# Design review: a nanobody against an Archaeoglobaceae RelE/StbE toxin

The starting design was a 125-residue nanobody modelled with CDR2 along a strand of its target and CDR3 against the neighbouring helices. The target was the RelE/StbE replicon stabilization toxin from Archaeoglobaceae. Every structure and outcome here reflects a computed prediction, not a laboratory measurement.

Target sequence: MSFKVELSERAVKDLKKFGKKDLERVFKTIEKLDDPFSLDIKKIKGNIYRVKAGRKIRLIIEIDFKEMTVLVARIDWRDRVYDRL

Starting design: QVQLQESGGGLVQPGGSLRLSCAASGFDFGDYDMSWVRQAPGEGREWVSYINKSGRIVYYADSVKGRFTIARDNVKNTLYLLMDSLKSDDTAVYYCARIPPDSVNFLELEALDVWGQGTQVTVSS

Backbone model:
């Protein structure tokens, strides 16, 4: 089962706040989003979900089941990622 | 020798389509993330699109999202940019560029270690 994974422009900007080791963890998590339900995923609302990238970092994703696409919308520290949802 | 060669640029009318190709040689193409970068006349370089080594993770600048598609063929060692619904603002030199495997400076121009020569895309009104 395989989804195409797309990074939003906002998510790419979000990546710039993280140091090297955190970026490696985030990218390992992003690489697994081709099977998003194999991850520690929680539905927020509608097609929007939260995925953990280690203990400190969260991804906000949107899943399009018709197009089989996961959009990474936001990446932030767990205490900040829900701001402006 | 490590080389990237773009092709497929040209003159096209607004609303038209082009397919850019980038032939890679001298390295193991399938081990590298790749990108397209463009530079319009008198402007800085803009990161247009990114694709990871497997082809499963992509990025598009908001200015091209929904109109451009990045793809790669790791058997033919070729990167593609399929450009639809072209606008005058898309007029630029388009570069194929390689991201080293140990780089974490994602989408920074300084992270790109090998560049092609560029191919001109001109969308005339």
């Amino acid at each position: 089962m395989s989804f195409k994974v797309e990074l939003s422009e906002r998510a790419v900007k979000d990546l710039k706040k993280f140091g090297k080791k955190d970026l490696e963890r985030v990218f390992k998590t992003i690489e697994k989003l081709d099977d998003p339900f194999s991850l520690d995923i929680k539905k927020i609302k509608g097609n929007i979900y939260r995925v953990k990238a280690g203990r400190k970092i969260r991804l906000i994703i949107e899943i399009d089941f018709k197009e089989m696409t996961v959009l990474v919308a936001r990446i932030d520290w767990r205490d900040r990622v829900y701001d402006r949802l | 020798q490590v080389q990237l060669q773009e092709s497929g640029g040209g003159l096209v009318q607004p609303g038209g389509s082009l397919r850019l190709s980038c032939a890679a040689s001298g390295f193991d193409f399938g081990d590298y993330d790749m990108s397209w970068v463009r530079q319009a006349p008198g402007e800085g370089r803009e990161w247009v699109s990114y694709i990871n080594k497997s082809g499963r993770i992509v990025y598009y600048a908001d200015s091209v999202k929904g109109r451009f598609t990045i793809a790669r063929d790791n058997v033919k060692n070729t990167l593609y940019l399929l450009m639809d619904s072209l606008k005058s603002d898309d007029t630029a030199v388009y570069y194929c560029a390689r991201i080293p495997p140990d780089s974490v400076n994602f989408l920074e121009l300084e992270a790109l270690d090998v560049w092609g020569q560029g191919t001109q895309v001109t969308v005339s009104s």

Numbering runs sequentially along each chain, without an antibody scheme. In CDR2, binder R56 and V58 formed backbone hydrogen bonds with the target strand carrying V5 and L7, while binder I57 and Y59 rested on nearby side chains. In CDR3, F106 lay against target L7, V12, L15 and F27. From the framework, K65 formed a salt bridge with target E6, and D62 sat close to the like-charged target E9.

## V104→D/L107→G

Binder V104 touched target K20 and L23, and binder L107 touched target V12. Substituting both left the prediction essentially unchanged. D104 kept only K20, and G107 just grazed target V12 and K16, suggesting that neither original side chain contributed much in this setting.

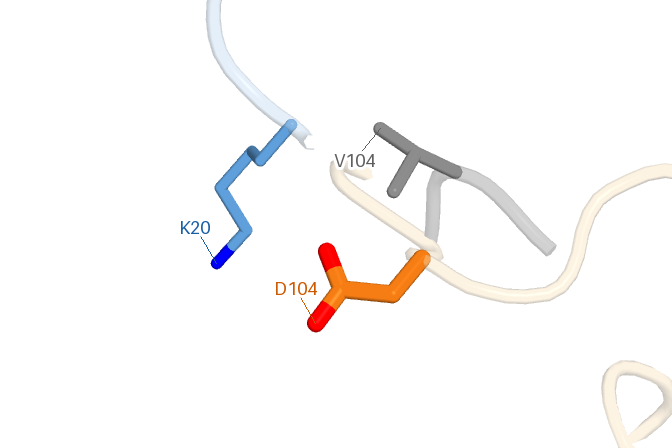
V104→D beside target K20, with the old binder laid onto the new pose, the old side chain gray, the new one orange and the target blue. Here and below, any dashes link polar atoms that lie close in one sampled model; the description keeps to bonds found in a majority of the models.

## G55→Q/R56→L

Binder G55 had no steady contact, whereas R56 formed a salt bridge with target D34. The variant brought neither a predicted gain nor a loss. Q55 brushed target K4, and L56 kept the backbone bond while resting on target V5, E31 and D34. That packing may have offset the missing charge pair.

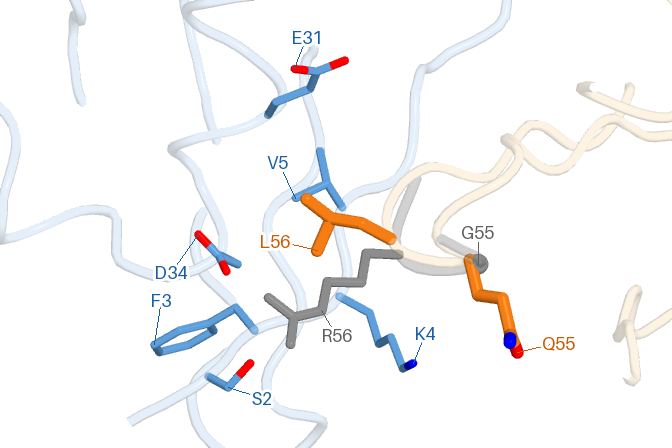
G55→Q/R56→L with target S2, F3, K4, V5, E31 and D34.

## Y59→N/F106→Y

Binder Y59 covered target L7, S8, E9 and V12, next to binder F106 on target L7, V12, L15 and F27. A large predicted loss followed, and the variant could not be placed reliably. Removing one ring or adding a hydroxyl to the other could each have disturbed this mostly nonpolar patch.

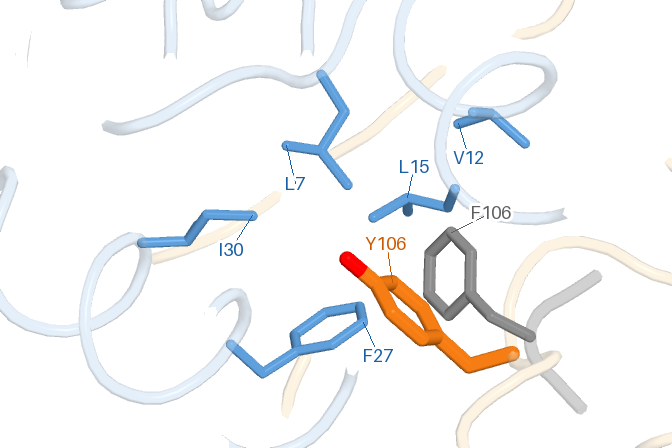
F106→Y laid onto the earlier design's pose, with target L7, V12, L15, F27 and I30.

## I57→F/V58→A

Binder I57 sat among target V5, L7, I30 and E31, while binder V58 paired with the strand and touched target E6. The result was a large predicted loss, with no trustworthy pose. Phenylalanine may have been too bulky, and alanine favors strands less than valine, but their effects were not separated.

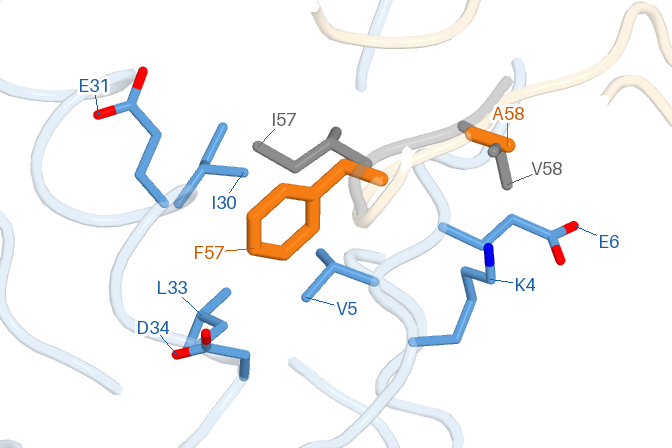
I57→F/V58→A laid onto the earlier design's pose, with target K4, V5, E6, I30, E31, L33 and D34.

## I57→D

This substitution changed only binder I57, the neighbour of target V5, L7, I30 and E31. It produced a large predicted loss and left the binding pose uncertain. Burying a carboxylate among hydrophobic residues, beside an acidic one, was probably costly.

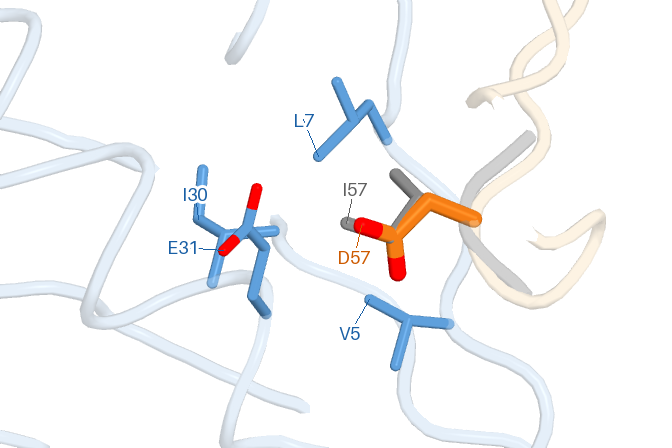
I57→D laid onto the earlier design's pose, with target V5, L7, I30 and E31.

## I57→L

In the same pocket of target V5, L7, I30 and E31, binder I57 became its isomer. The prediction held about level. L57 traded target E31 for F27, and binder V58 picked up target K4. The pocket appeared to accept another aliphatic side chain of the same size.

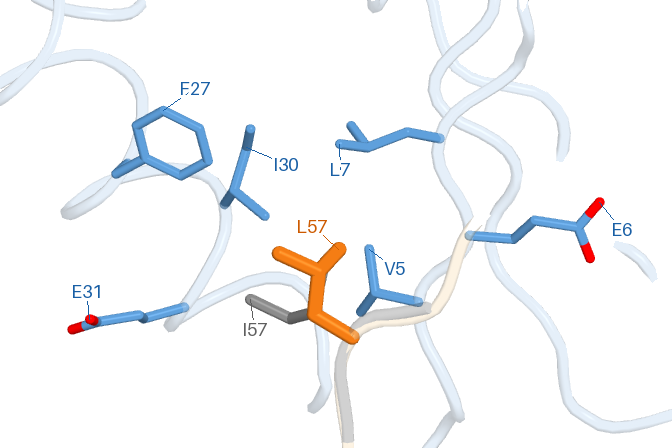
I57→L with target V5, E6, L7, F27, I30 and E31.

## R56→K

Binder R56 bonded to the backbone of target V5 and paired with target D34. Lysine gave a predicted gain, and this variant replaced the starting design as the parent sequence. K56 kept both interactions and also touched target E31. Elsewhere, binder S54 hydrogen-bonded to E31, and binder I57 and V58 reached target F27 and K4, respectively. The smaller cation may have let CDR2 settle closer.

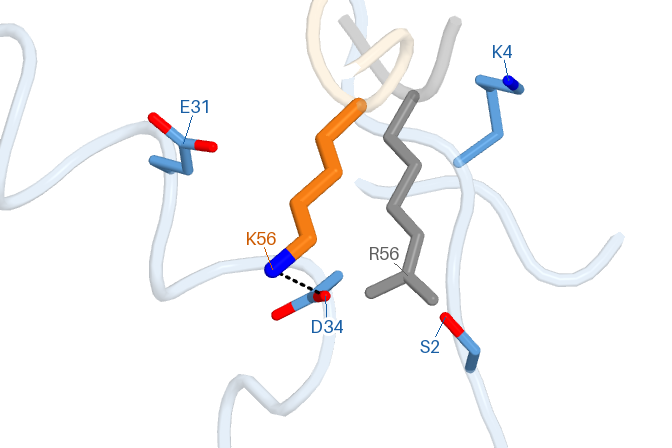
R56→K with target S2, K4, E31 and D34.

## K56→Y

Binder K56 lay against target E31 and formed the salt bridge with D34. Replacing it led to a predicted loss. Y56 retained only the backbone bond, and the recently gained contacts of binder S54 and I57 disappeared. The ring apparently offered nothing in exchange for the charge.

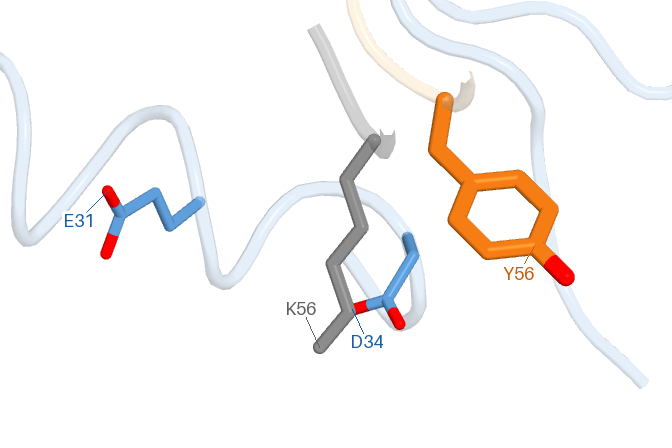
K56→Y with target E31 and D34.

## N52→S/K56→L

Binder N52 only skimmed target E31, while binder K56 engaged both E31 and D34. Together the substitutions came out as a predicted loss. S52 made no steady contact, and L56 rested on target V5, E31 and D34, while binder S54 lost its hydrogen bond. The missing salt bridge was a plausible cause, though N52→S may have contributed.

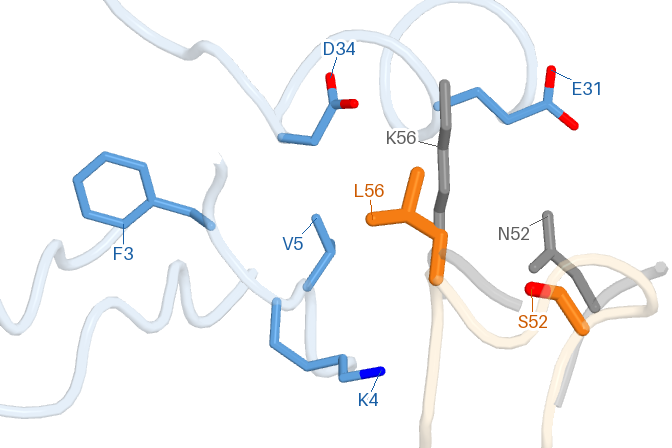
N52→S/K56→L with target F3, K4, V5, E31 and D34.

## Y59→T/E108→D

Binder Y59 spanned target L7, S8, E9 and V12, and binder E108 formed a salt bridge with target K16. The predicted loss was large. T59 reached only L7 and V12, and D108 had no lasting contact. Both side chains were probably too short to do their predecessors' work.

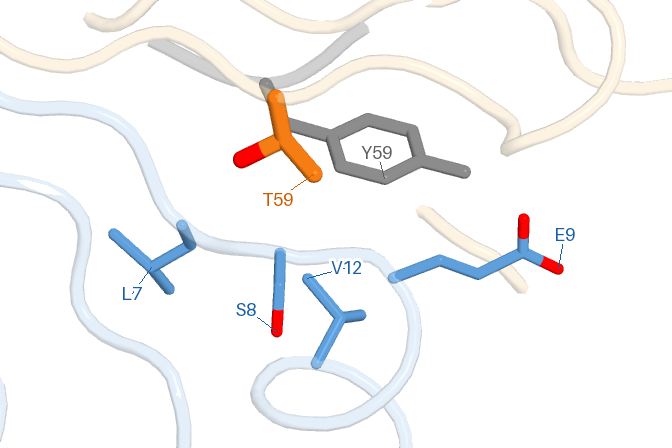
Y59→T with target L7, S8, E9 and V12.

## F106→P/L107→F

In the parent sequence, binder F106 touched target L7, L15 and F27, and binder L107 touched target V12. This pair yielded a predicted gain and was carried forward with K56. F107 covered all four target residues and P106 leaned on F27, although some CDR2 contacts, including the S54 hydrogen bond, were lost. Proline may have shaped the loop so that the relocated ring fitted better, but neither substitution was tried alone.

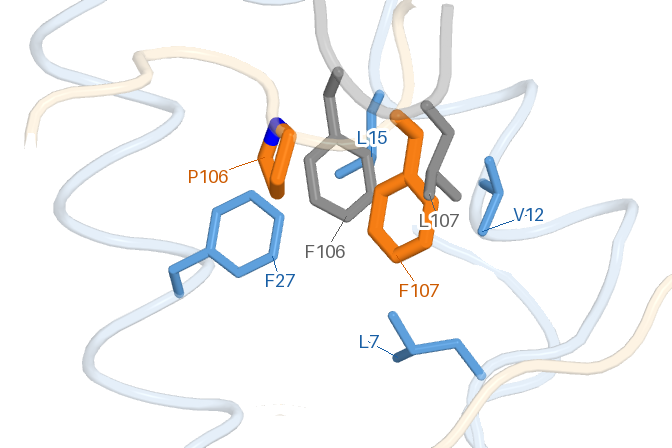
F106→P/L107→F with target L7, V12, L15 and F27.

## I57→V/V104→Y

Binder I57 now contacted target V5, I30 and E31, and binder V104 contacted target K20 and L23. No clear predicted change emerged, so the parent sequence stood. V57 lay on target V5, L7 and I30, and Y104 kept the same partners, consistent with an aliphatic preference at 57 and a permissive site at 104.

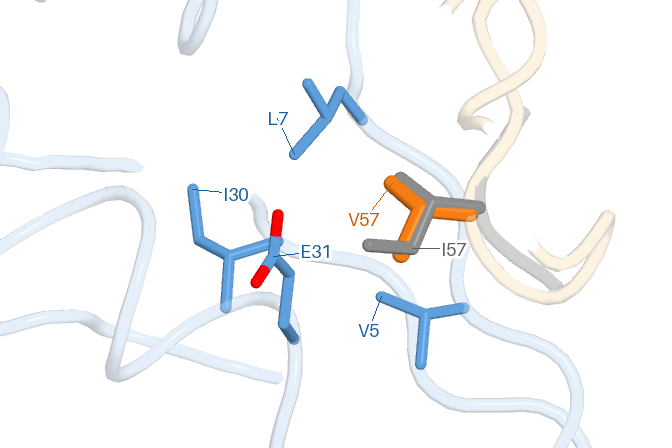
I57→V with target V5, L7, I30 and E31.

## V104→Y/F107→I

Binder V104 sat on target K20 and L23, and binder F107 on target L7, V12, L15 and F27. The variant showed a predicted loss. Y104 gave up L23 and hydrogen-bonded to target E24, while I107 kept only V12. Since Y104 had been tolerated in the previous variant, losing the ring at 107 was the likelier cause.

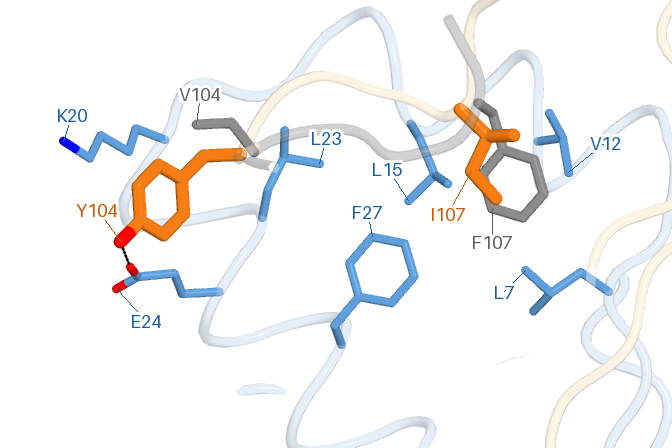
V104→Y/F107→I with target L7, V12, L15, K20, L23, E24 and F27.

## S54→N/P100→A

Neither binder S54 nor P100 steadily touched the target in the parent sequence. Changing them gave a predicted gain, and both substitutions were kept. The new residues made no steady contact either, but binder I57, V104 and N105 gained target L7, E24 and L15, respectively, while binder F107 lost target F27. Direct contacts did not explain the gain, which may have come from altered loop shape.

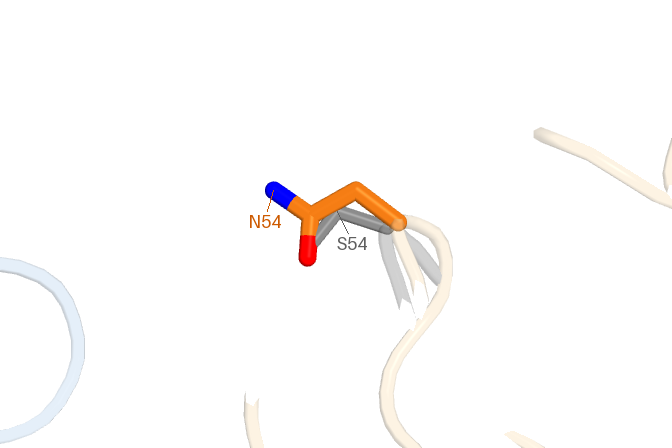
S54→N, with no target residue close enough to be drawn.

## Y59→N/F107→M

Binder Y59 lay across target L7, S8, E9 and V12, and binder F107 across target L7, V12 and L15. Exchanging both caused a large predicted loss. N59 scarcely reached the target, M107 kept only L7, and binder V58 lost its backbone bond to L7. Removing the two rings seemed to loosen the strand pairing too.

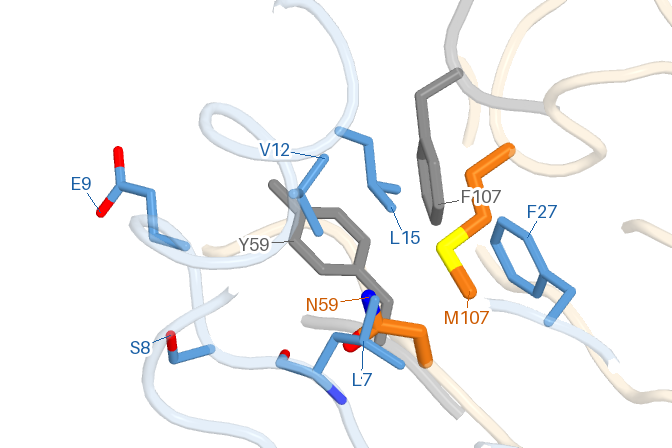
Y59→N/F107→M with target L7, S8, E9, V12, L15 and F27.

## I99→T

Binder I99, in CDR3, had no regular partner on the target. Threonine was predicted to be about neutral and was not carried forward. It also stayed clear of the target, which probably explained the small effect.

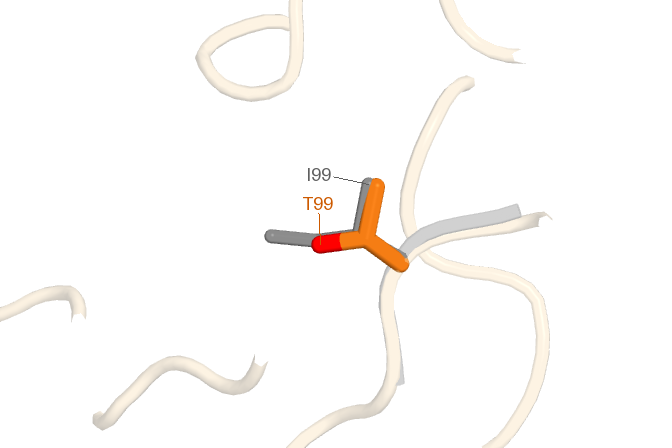
I99→T, with no target residue near enough to be shown.

## V58→K/F107→L

Binder V58 touched target K4 and E6 alongside its backbone bonds, and binder F107 touched target L7, V12 and L15. The outcome was a large predicted loss. K58 kept the bonds but lost the packing, perhaps repelled by K4. L107 exchanged target L7 for F27, and binder I57, V104 and N105 lost their newest contacts. Either substitution could have been responsible.

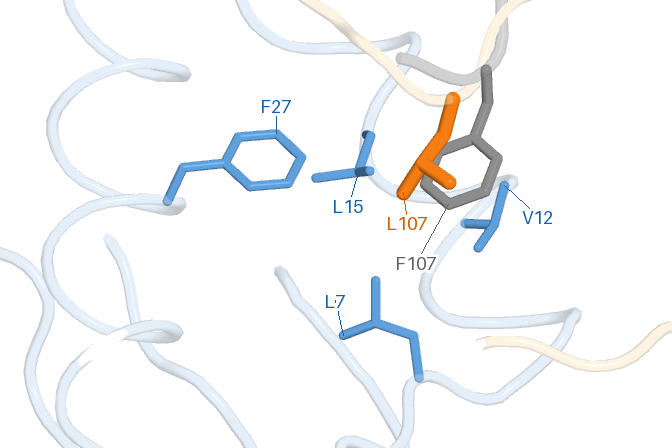
F107→L with target L7, V12, L15 and F27.

## S54→N/R56→K/P100→A/F106→P/L107→F

The best design carried these five substitutions. It showed a large predicted gain over the start, with a confidently modelled interface.

Final design: QVQLQESGGGLVQPGGSLRLSCAASGFDFGDYDMSWVRQAPGEGREWVSYINKNGKIVYYADSVKGRFTIARDNVKNTLYLLMDSLKSDDTAVYYCARIAPDSVNPFELEALDVWGQGTQVTVSS

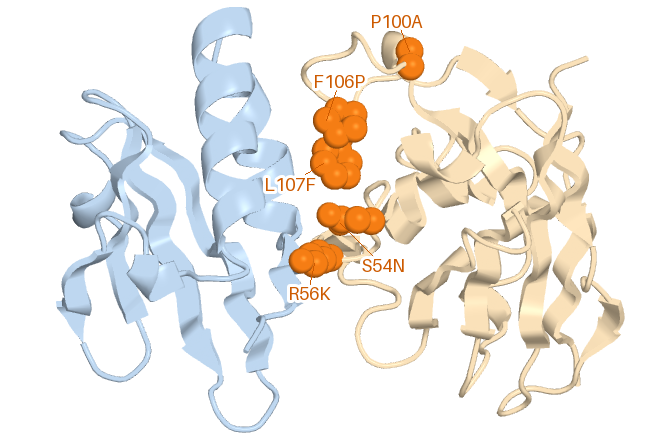
The whole final complex, with the target pale blue, the binder pale orange and the side chains that differ from the start as orange spheres.

## What this target wants from a binder

The predictions favored a CDR2 backbone paired with target V5 and L7. Along it, they preferred lysine at binder 56, facing target D34, and a modest aliphatic residue at 57, where leucine and, in a paired variant, valine matched isoleucine. Binder V58 and Y59 appeared worth keeping: every variant that changed either suffered a large predicted loss, though always alongside a second substitution.

In CDR3, the predictions favored a phenylalanine on the hydrophobic patch around target L7, V12 and L15, best supplied by binder F107 following P106. Binder 104 appeared tolerant, and N54 with A100 seemed to help indirectly. The predictions argued against an acid at 57 or tyrosine at 56 and, less certainly, against a bulky ring at 57, lysine at 58, a short polar residue at 59, or leaving the hydrophobic patch without a phenylalanine.